# Residue swaps in a nanobody designed against a Staphylococcus phage protein

The starting design is a 115-residue nanobody (VHH) directed at a phage protein from Staphylococcus. It has no well-defined position on that target, so none of its residues can be assigned a contact. Every structure and every effect on binding described here is computed, not measured.

Target sequence: MKNETLVIQIQDRRYFEETDELGRNYIGYSPDLSDEQIYEAARGFWSLNPSRVFQIDRIFVVYNDRIVLEANLTGLQRIHNGRYYFTGDIINNSEYVGKNIRLNKSQNRVNYIDTLELEDRIY

Starting nanobody sequence: EVQLVESGGGLVQTGDSLRLSCAASGSIADALSMAWFRQAPGKQRELVARVFSDGITRYADFAKVRFTISRDTAKQTVYLQMSSLRPEDTAVYYCAVRTRRGSYWGQGTQVTVSS

The predicted pose of the binder on its target:
Amino acid sequence: MKNETLVIQIQDRRYFEETDELGRNYIGYSPDLSDEQIYEAARGFWSLNPSRVFQIDRIFVVYNDRIVLEANLTGLQRIHNGRYYFTGDIINNSEYVGKNIRLNKSQNRVNYIDTLELEDRIY
Amino acid sequence: EVQLVESGGGLVQTGDSLRLSCAASGSIADALSMAWFRQAPGKQRELVARVFSDGITRYADFAKVRFTISRDTAKQTVYLQMSSLRPEDTAVYYCAVRTRRGSYWGQGTQVTVSS
Repeated sequence: MKNETLVIQIQDRRYFEETDELGRNYIGYSPDLSDEQIYEAARGFWSLNPSRVFQIDRIFVVYNDRIVLEANLTGLQRIHNGRYYFTGDIINNSEYVGKNIRLNKSQNRVNYIDTLELEDRIY
Repeated sequence: EVQLVESGGGLVQTGDSLRLSCAASGSIADALSMAWFRQAPGKQRELVARVFSDGITRYADFAKVRFTISRDTAKQTVYLQMSSLRPEDTAVYYCAVRTRRGSYWGQGTQVTVSS
């Protein structure tokens, strides 16, 4: 039984001159993105704890306290310097997308939240 | 097994401050959240405040200006600082701790605010 959900906080869409290993010259969110575009923006690169991630099968992507994507975690790939990107299957018709979640905004973009605790955070 | 004991209740006057304490026996290191609820006579039990495992808080509308929840993890204690108390704050106040092992409740402490 998987006890935690991986919650990834993303910021405003930004563009860069060079592309990264995933072929992206961007990070972050904008309101007109498709689910696949949100997924690609959110899947890396993060300082993740691999032993903890192996105990997780659900991902929420959050922008400004709102859940904008839910996905099933299917894989994790290491990049140089201890950062990772994940693979996942996007959940269509998520009961959570569109709801808000209480998170600590001053600290980490990556949060491991107990799935039972998570229900008390959603509003 | 966790047992919770509230203290700090009593009779006070309108405008007074009061600090409630809730001490746990048994480990609550795995607590998902800690909360204060209250129940006035003839009313349903209602949330006053909650603090989550990462320290963020949630307050009922009536509490968010006048009350502060906090915790001391070393002492395994959660507090409710109540300020500017009013007669409508009169209730039994209950401490609650939620874990994966279950939810635990104290027996309550009476707070009575006289005019």

Residues are numbered sequentially along each chain, not by an antibody scheme. Each candidate is made from the best design so far, the incumbent, and is compared with it.

## 1. F52Y

The swap F52Y, in CDR2, makes predicted binding weaker, and the starting design remains the incumbent. Tyrosine keeps the aromatic ring and adds a hydroxyl that can form hydrogen bonds. Neither version of the nanobody can be placed reliably on the target, so contacts do not explain the difference.

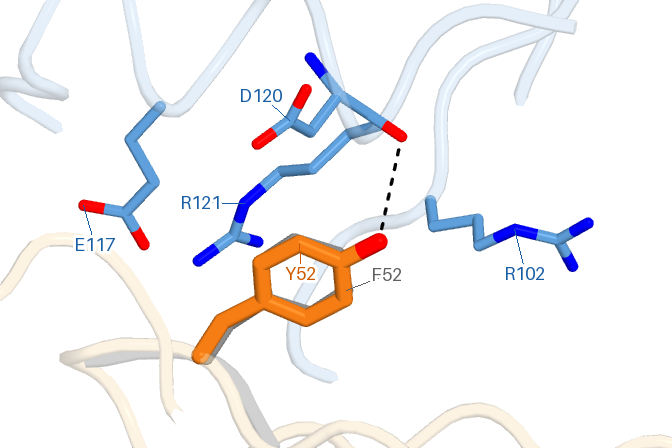
F52Y with target Arg102, Glu117, Asp120 and Arg121, showing the old side chain in gray, the new one in orange and target residues in blue. The close-ups each come from a single predicted structure, whose polar contacts are dashed; the text follows the consensus of the predictions, so the two can differ.

## 2. S33N, R98K and S103R

With S33N in CDR1 and R98K and S103R in CDR3, predicted binding is much stronger, and this candidate becomes the incumbent. The nanobody now takes up a defined position. Its Asn33 hydrogen-bonds to target Asp120, and its Arg103 forms a salt bridge with the same residue. Its Lys98 forms salt bridges with target Glu119 and Asp120 and a hydrogen bond to the backbone of target Leu116.

All three new side chains converge on an acidic stretch of helix, where an amide donor and positive charges plausibly complement the carboxylates. The swaps arrive together, so the gain belongs to the set.

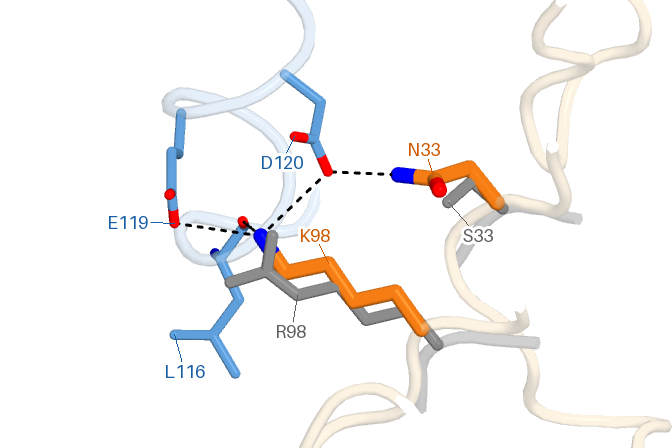
R98K and S33N with target Leu116, Glu119 and Asp120.

## 3. I56Q

The CDR2 swap I56Q gives much weaker predicted binding and is dropped. The incumbent's Ile56 rests against a target loop at Arg102, Leu103 and Asn104, whereas the glutamine variant has no reliable placement. A branched hydrocarbon probably suits the nonpolar parts of this loop better than a flexible amide, which is costly to remove from water.

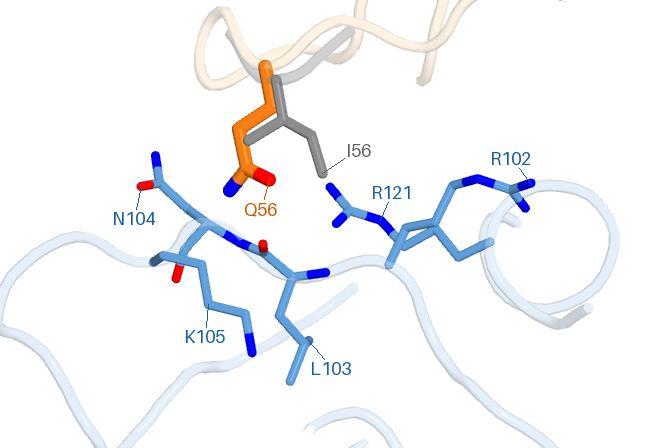
I56Q overlaid on the incumbent's pose, with target Arg102, Leu103 and Asn104.

## 4. N33S, F52R and K98R

Combining N33S, F52R and K98R, one in each CDR, leaves predicted binding much weaker, and the incumbent stands. Before the swaps, binder Asn33 and Lys98 engage the acidic helix, while Phe52 lies against target Asp120 and Arg121. Afterward the arrangement is uncertain, even though binder Arg103 remains. Undoing two earlier swaps may be responsible, but so may placing a positive charge near target Arg121.

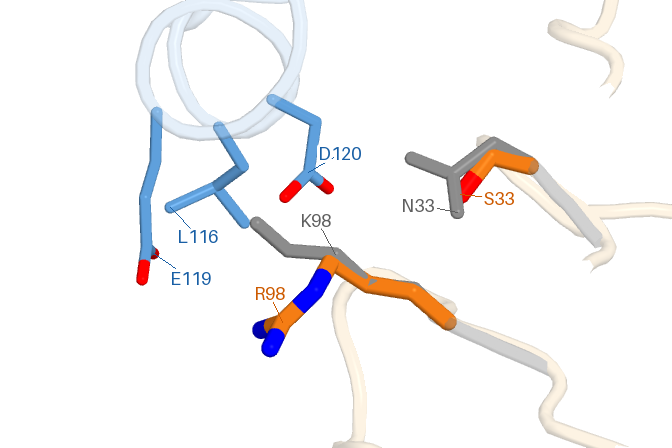
K98R and N33S overlaid on the incumbent's pose, with target Leu116, Glu119 and Asp120.

## 5. S53R, I56M and R100K

This candidate carries S53R and I56M in CDR2 and R100K in CDR3, and its predicted binding is much weaker. In the incumbent, Ser53 grazes target Glu117 and Ile56 meets the target loop. Binder Arg100 lies along target Asn3 and Leu116 and forms a salt bridge with Asp114. Methionine stays hydrophobic and lysine stays positive, yet no clear binding mode survives. Altered shape or the added bulk at position 53 could be the cause, and none of the swaps is kept.

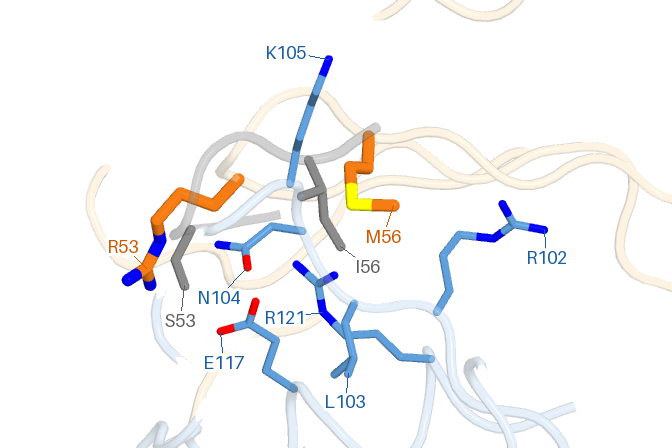
I56M and S53R with target Arg102, Leu103, Asn104 and Glu117.

## 6. R100F

On its own, R100F makes predicted binding much weaker and is set aside. Phenylalanine could in principle cover target Leu116, as the CDR3 arginine does, but it cannot form the salt bridge with target Asp114. The nanobody no longer settles in a defined position, which suggests that hydrophobic bulk is no substitute for arginine's charge and reach.

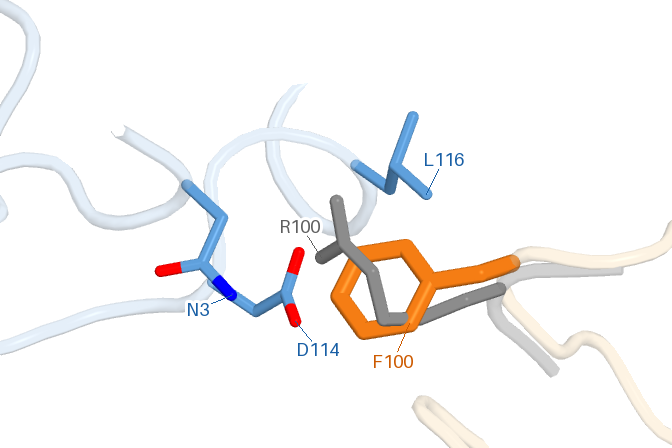
R100F overlaid on the incumbent's pose, with target Asn3, Asp114 and Leu116.

## 7. R50N, S53R and R103H

The swaps R50N and S53R in CDR2, with R103H in CDR3, yield much weaker predicted binding, so the incumbent is unchanged. Binder Arg50 and Arg103 both form salt bridges with target Asp120. Asparagine is short and neutral, and histidine is mostly uncharged at neutral pH. Lost charge pairing may explain why the candidate cannot be placed, although the larger residue at position 53 may contribute.

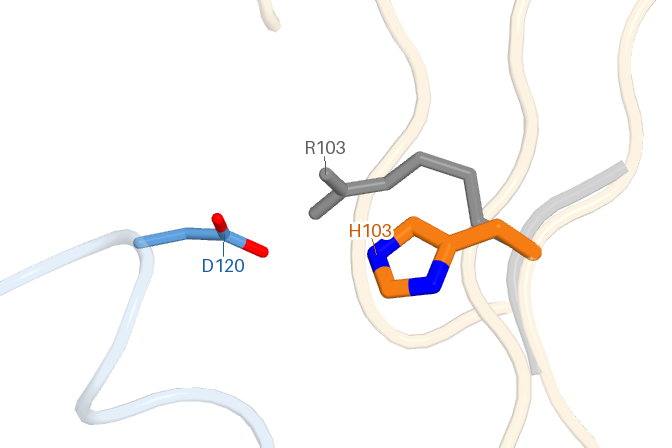
R103H overlaid on the incumbent's pose, with target Asp120.

## 8. R50N, F52K and I56T

When CDR2 receives R50N, F52K and I56T, predicted binding is much weaker, and the candidate is discarded. The swaps remove an arginine paired with target Asp120, the ring beside target Asp120 and Arg121, and some of the hydrocarbon facing the target loop. No dependable pose remains. The new lysine preserves the nanobody's net charge, so net charge alone appears insufficient.

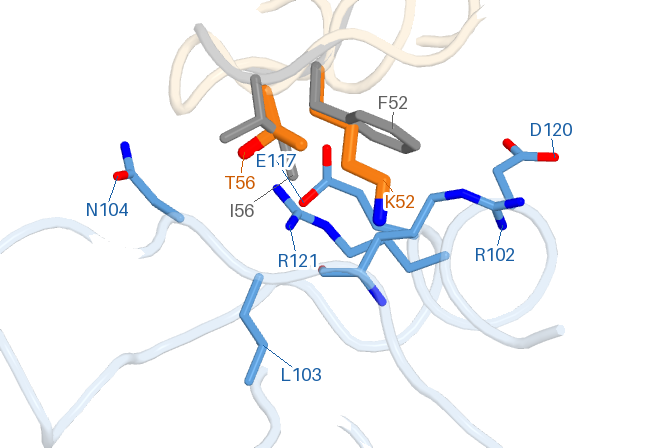
F52K and I56T overlaid on the incumbent's pose, with target Arg102, Leu103, Asp120 and Arg121.

## 9. F52L, I56N and R100E

Together, F52L, I56N and R100E make predicted binding much weaker, and the incumbent stays. Binder position 52 loses the flat ring that meets the target helix, and position 56 turns polar where it meets the loop. Position 100 reverses the charge that pairs with target Asp114, which could create repulsion. The complex is too uncertain to show new contacts, and the three effects cannot be separated.

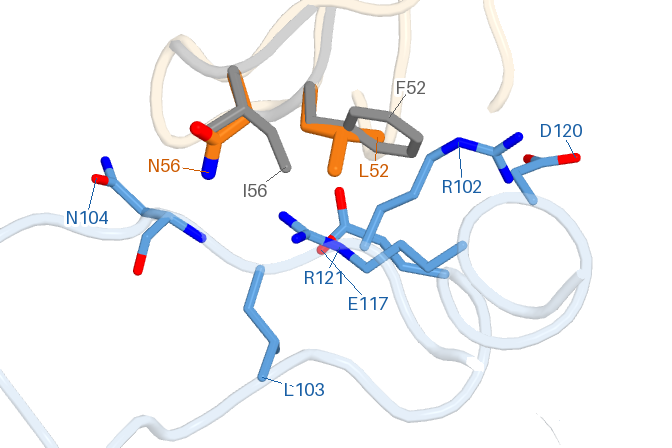
F52L and I56N overlaid on the incumbent's pose, with target Arg102, Leu103, Asp120 and Arg121.

## 10. L32K

After the CDR1 swap L32K, predicted binding is much weaker, and leucine is retained. Binder Leu32 sits against target Asp114, Leu116 and Glu117. Lys32 still touches both acidic residues and even gains a salt bridge with Asp114, but it loses the contact with Leu116. The leucine-to-leucine packing seems to be worth more than the added ion pair, perhaps because charged groups must shed water to meet.

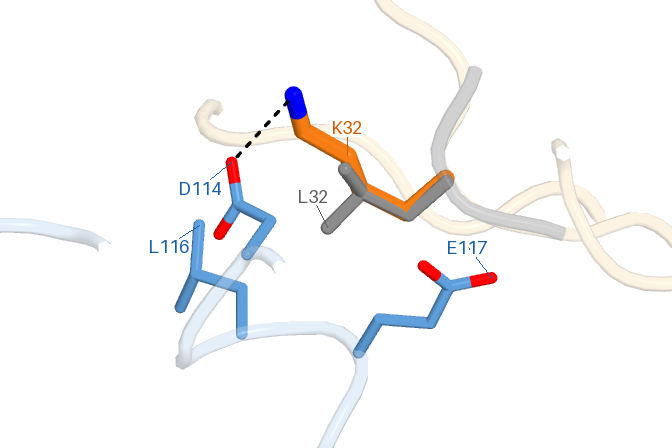
L32K with target Asp114, Leu116 and Glu117.

## 11. S53K

The single CDR2 swap S53K leads to much weaker predicted binding and is not kept. Binder Ser53 only brushes target Glu117, and a lysine might be expected to pair with that carboxylate. Instead, the nanobody loses its defined placement. There may be too little room for a long side chain, an inference that also fits both candidates carrying S53R.

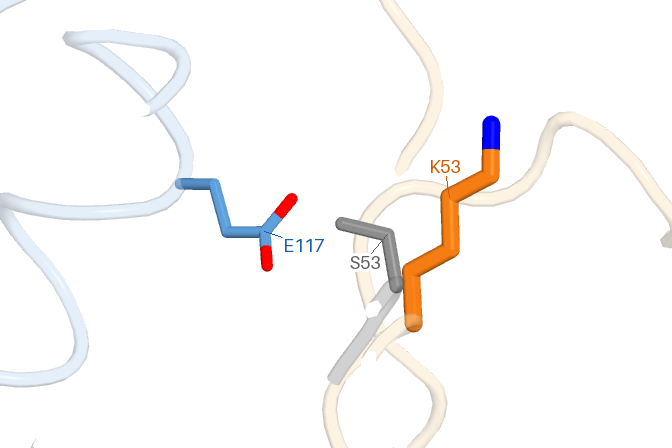
S53K with target Glu117.

## 12. L32I, F52Y and I56T

With L32I in CDR1 and F52Y and I56T in CDR2, predicted binding is much weaker, and the incumbent holds. The original residues all provide packing: Leu32 around target Leu116, Phe52 at target Asp120 and Arg121, and Ile56 on the target loop. The swaps look mild, moving a branch, adding a hydroxyl and introducing a smaller polar side chain. Nevertheless the pose becomes unreliable, and no single swap can be blamed.

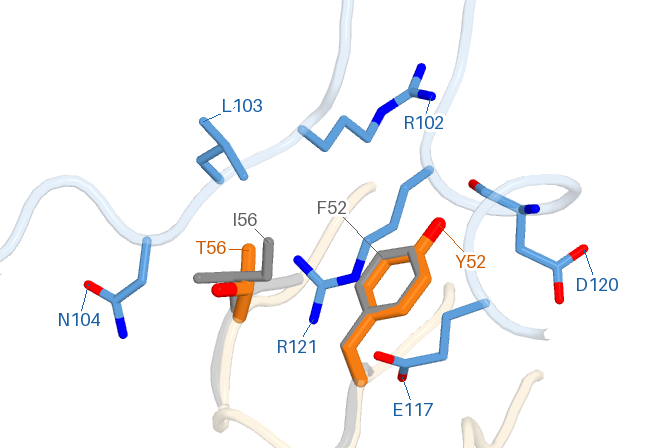
F52Y and I56T overlaid on the incumbent's pose, with target Arg102, Leu103, Asp120 and Arg121.

## 13. N33S, F52T and K98R

The set N33S, F52T and K98R produces much weaker predicted binding and is rejected. As in candidate 4, binder Asn33 and Lys98, both partners of target Asp120, revert to their starting identities, and no clear pose emerges. Position 52 is now small and neutral, so an added positive charge there cannot explain both results. The reversions remain confounded with the loss of the ring.

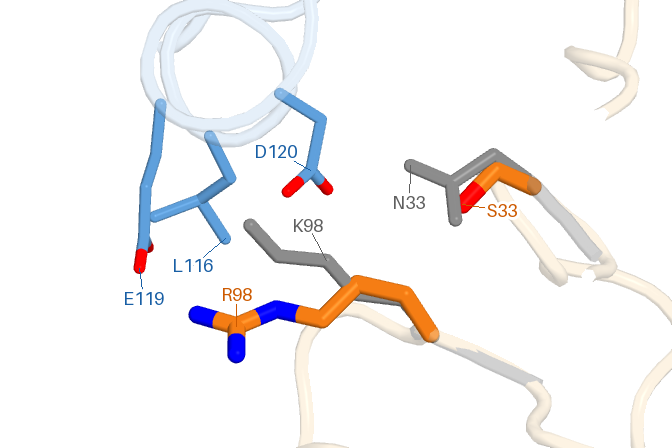
K98R and N33S overlaid on the incumbent's pose, with target Leu116, Glu119 and Asp120.

## 14. R50D, D54Y and R100P

Introducing R50D and D54Y in CDR2 and R100P in CDR3 makes predicted binding much weaker, leaving the incumbent in place. Each swap removes one side of a salt bridge: binder Arg50 with target Asp120, binder Asp54 with target Arg121, and binder Arg100 with target Asp114. Asp54 also has a backbone hydrogen bond to target Asn104. The candidate's placement is unresolved, plausibly because charge complementarity is lost, and proline may also distort CDR3.

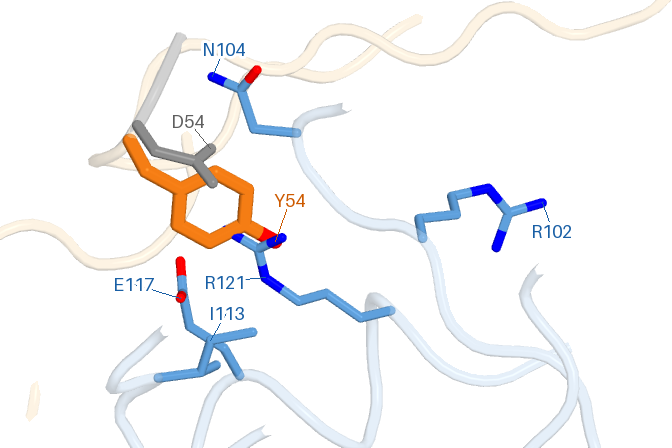
D54Y overlaid on the incumbent's pose, with target Asn104, Glu117 and Arg121.

## 15. I56L

The CDR2 swap I56L gives stronger predicted binding, and the candidate becomes the incumbent. Like isoleucine, binder Leu56 rests against target Arg102, Leu103 and Asn104, so the contacts alone do not explain the gain. Leucine has the same size and similar hydrophobicity but branches one carbon farther from the backbone, which may fit this loop more comfortably.

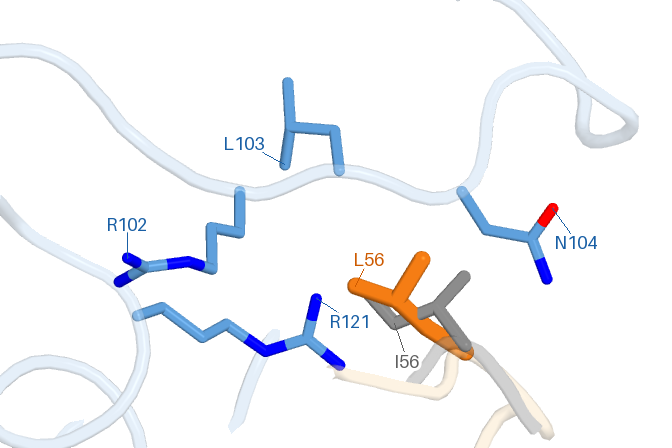
I56L with target Arg102, Leu103, Asn104 and Arg121.

## 16. I28T, D30N and F52Y

With I28T and D30N in CDR1 and F52Y in CDR2, predicted binding is stronger, and all three swaps are carried forward. Binder positions 28 and 30 make no persistent target contact before or after. Tyr52 keeps the ring against target Asp120 and Arg121, extends its packing to Glu117 and hydrogen-bonds to the backbone of Asp120.

Nearby contacts also shift. Binder Asn33 now touches and hydrogen-bonds to target Glu117, and binder Ser53 gains a backbone hydrogen bond to the same residue. Binder Asp54 loses its backbone hydrogen bond to target Asn104, and binder Lys98 loses its salt bridge with target Asp120.

Tyrosine is a tempting explanation, but its effect is not isolated from the CDR1 swaps. F52Y also appears in candidates 1 and 12, both predicted to bind more weakly, so any benefit probably depends on the surrounding residues.

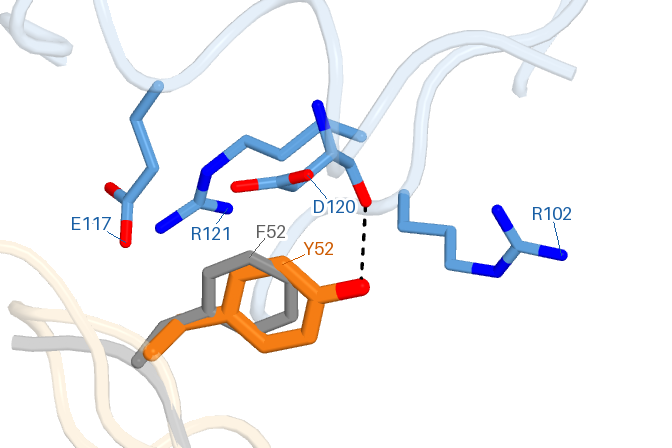
F52Y with target Arg102, Glu117, Asp120 and Arg121.

## 17. L56S

The CDR2 swap L56S makes predicted binding much weaker, and the incumbent is retained. Binder Leu56 lies against target Arg102 and Leu103, whereas the serine variant has no well-defined position. Serine is probably too short and polar to supply that packing, in keeping with the result for glutamine.

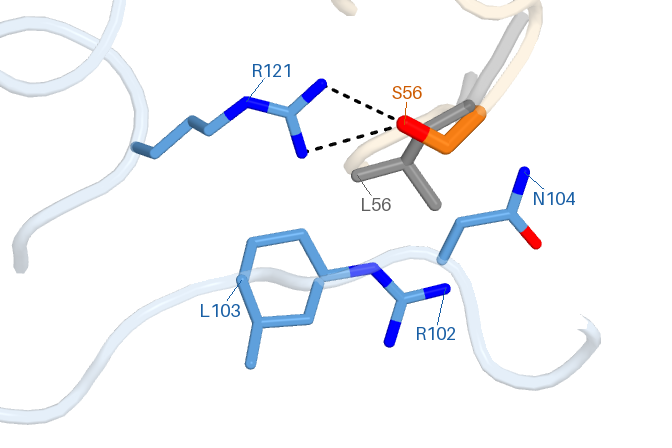
L56S with target Arg102, Leu103, Asn104 and Arg121.

## The final design and its interface

The best design overall is candidate 16, which differs from the start by I28T, D30N, S33N, F52Y, I56L, R98K and S103R. Its predicted binding is much stronger than that of the starting design, and its interface is modelled with confidence.

Final nanobody sequence: EVQLVESGGGLVQTGDSLRLSCAASGSTANALNMAWFRQAPGKQRELVARVYSDGLTRYADFAKVRFTISRDTAKQTVYLQMSSLRPEDTAVYYCAVKTRRGRYWGQGTQVTVSS

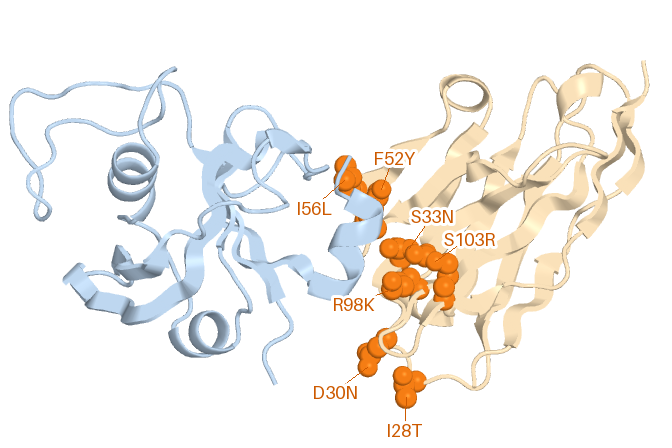
The whole final complex, with the target in pale blue, the binder in pale orange and side chains that differ from the start as orange spheres.

The predictions favor a binder that surrounds the target's acidic helix with positive charges and hydrogen-bond donors. Binder Arg50 pairs with target Asp120, binder Lys98 with target Glu119, and binder Arg103 with both. The amide of binder Asn33 bonds to target Glu117 and Asp120, and a small polar residue, binder Ser53, also engages Glu117. Further salt bridges join binder Arg100 to target Asp114 and binder Asp54 to target Arg121. Several of these positions change only in combination, so their individual weights are uncertain.

The predictions also favor close packing alongside these charges: leucine at binder position 32 against target Leu116, an aromatic ring at 52 against the helix, and leucine at 56 against target Arg102 and Leu103. Binder Arg58 also touches target Arg102 despite their like charges, but no candidate tests it.

The clearest changes to avoid, each predicted to weaken binding greatly on its own, are lysine at binder position 32 or 53, a polar glutamine or serine at 56, and phenylalanine in place of Arg100. Combinations that remove the partners of target Asp120 also fare poorly. On this acidic surface, the predictions favor positive charge where it can reach a carboxylate without displacing hydrophobic packing or crowding a small site.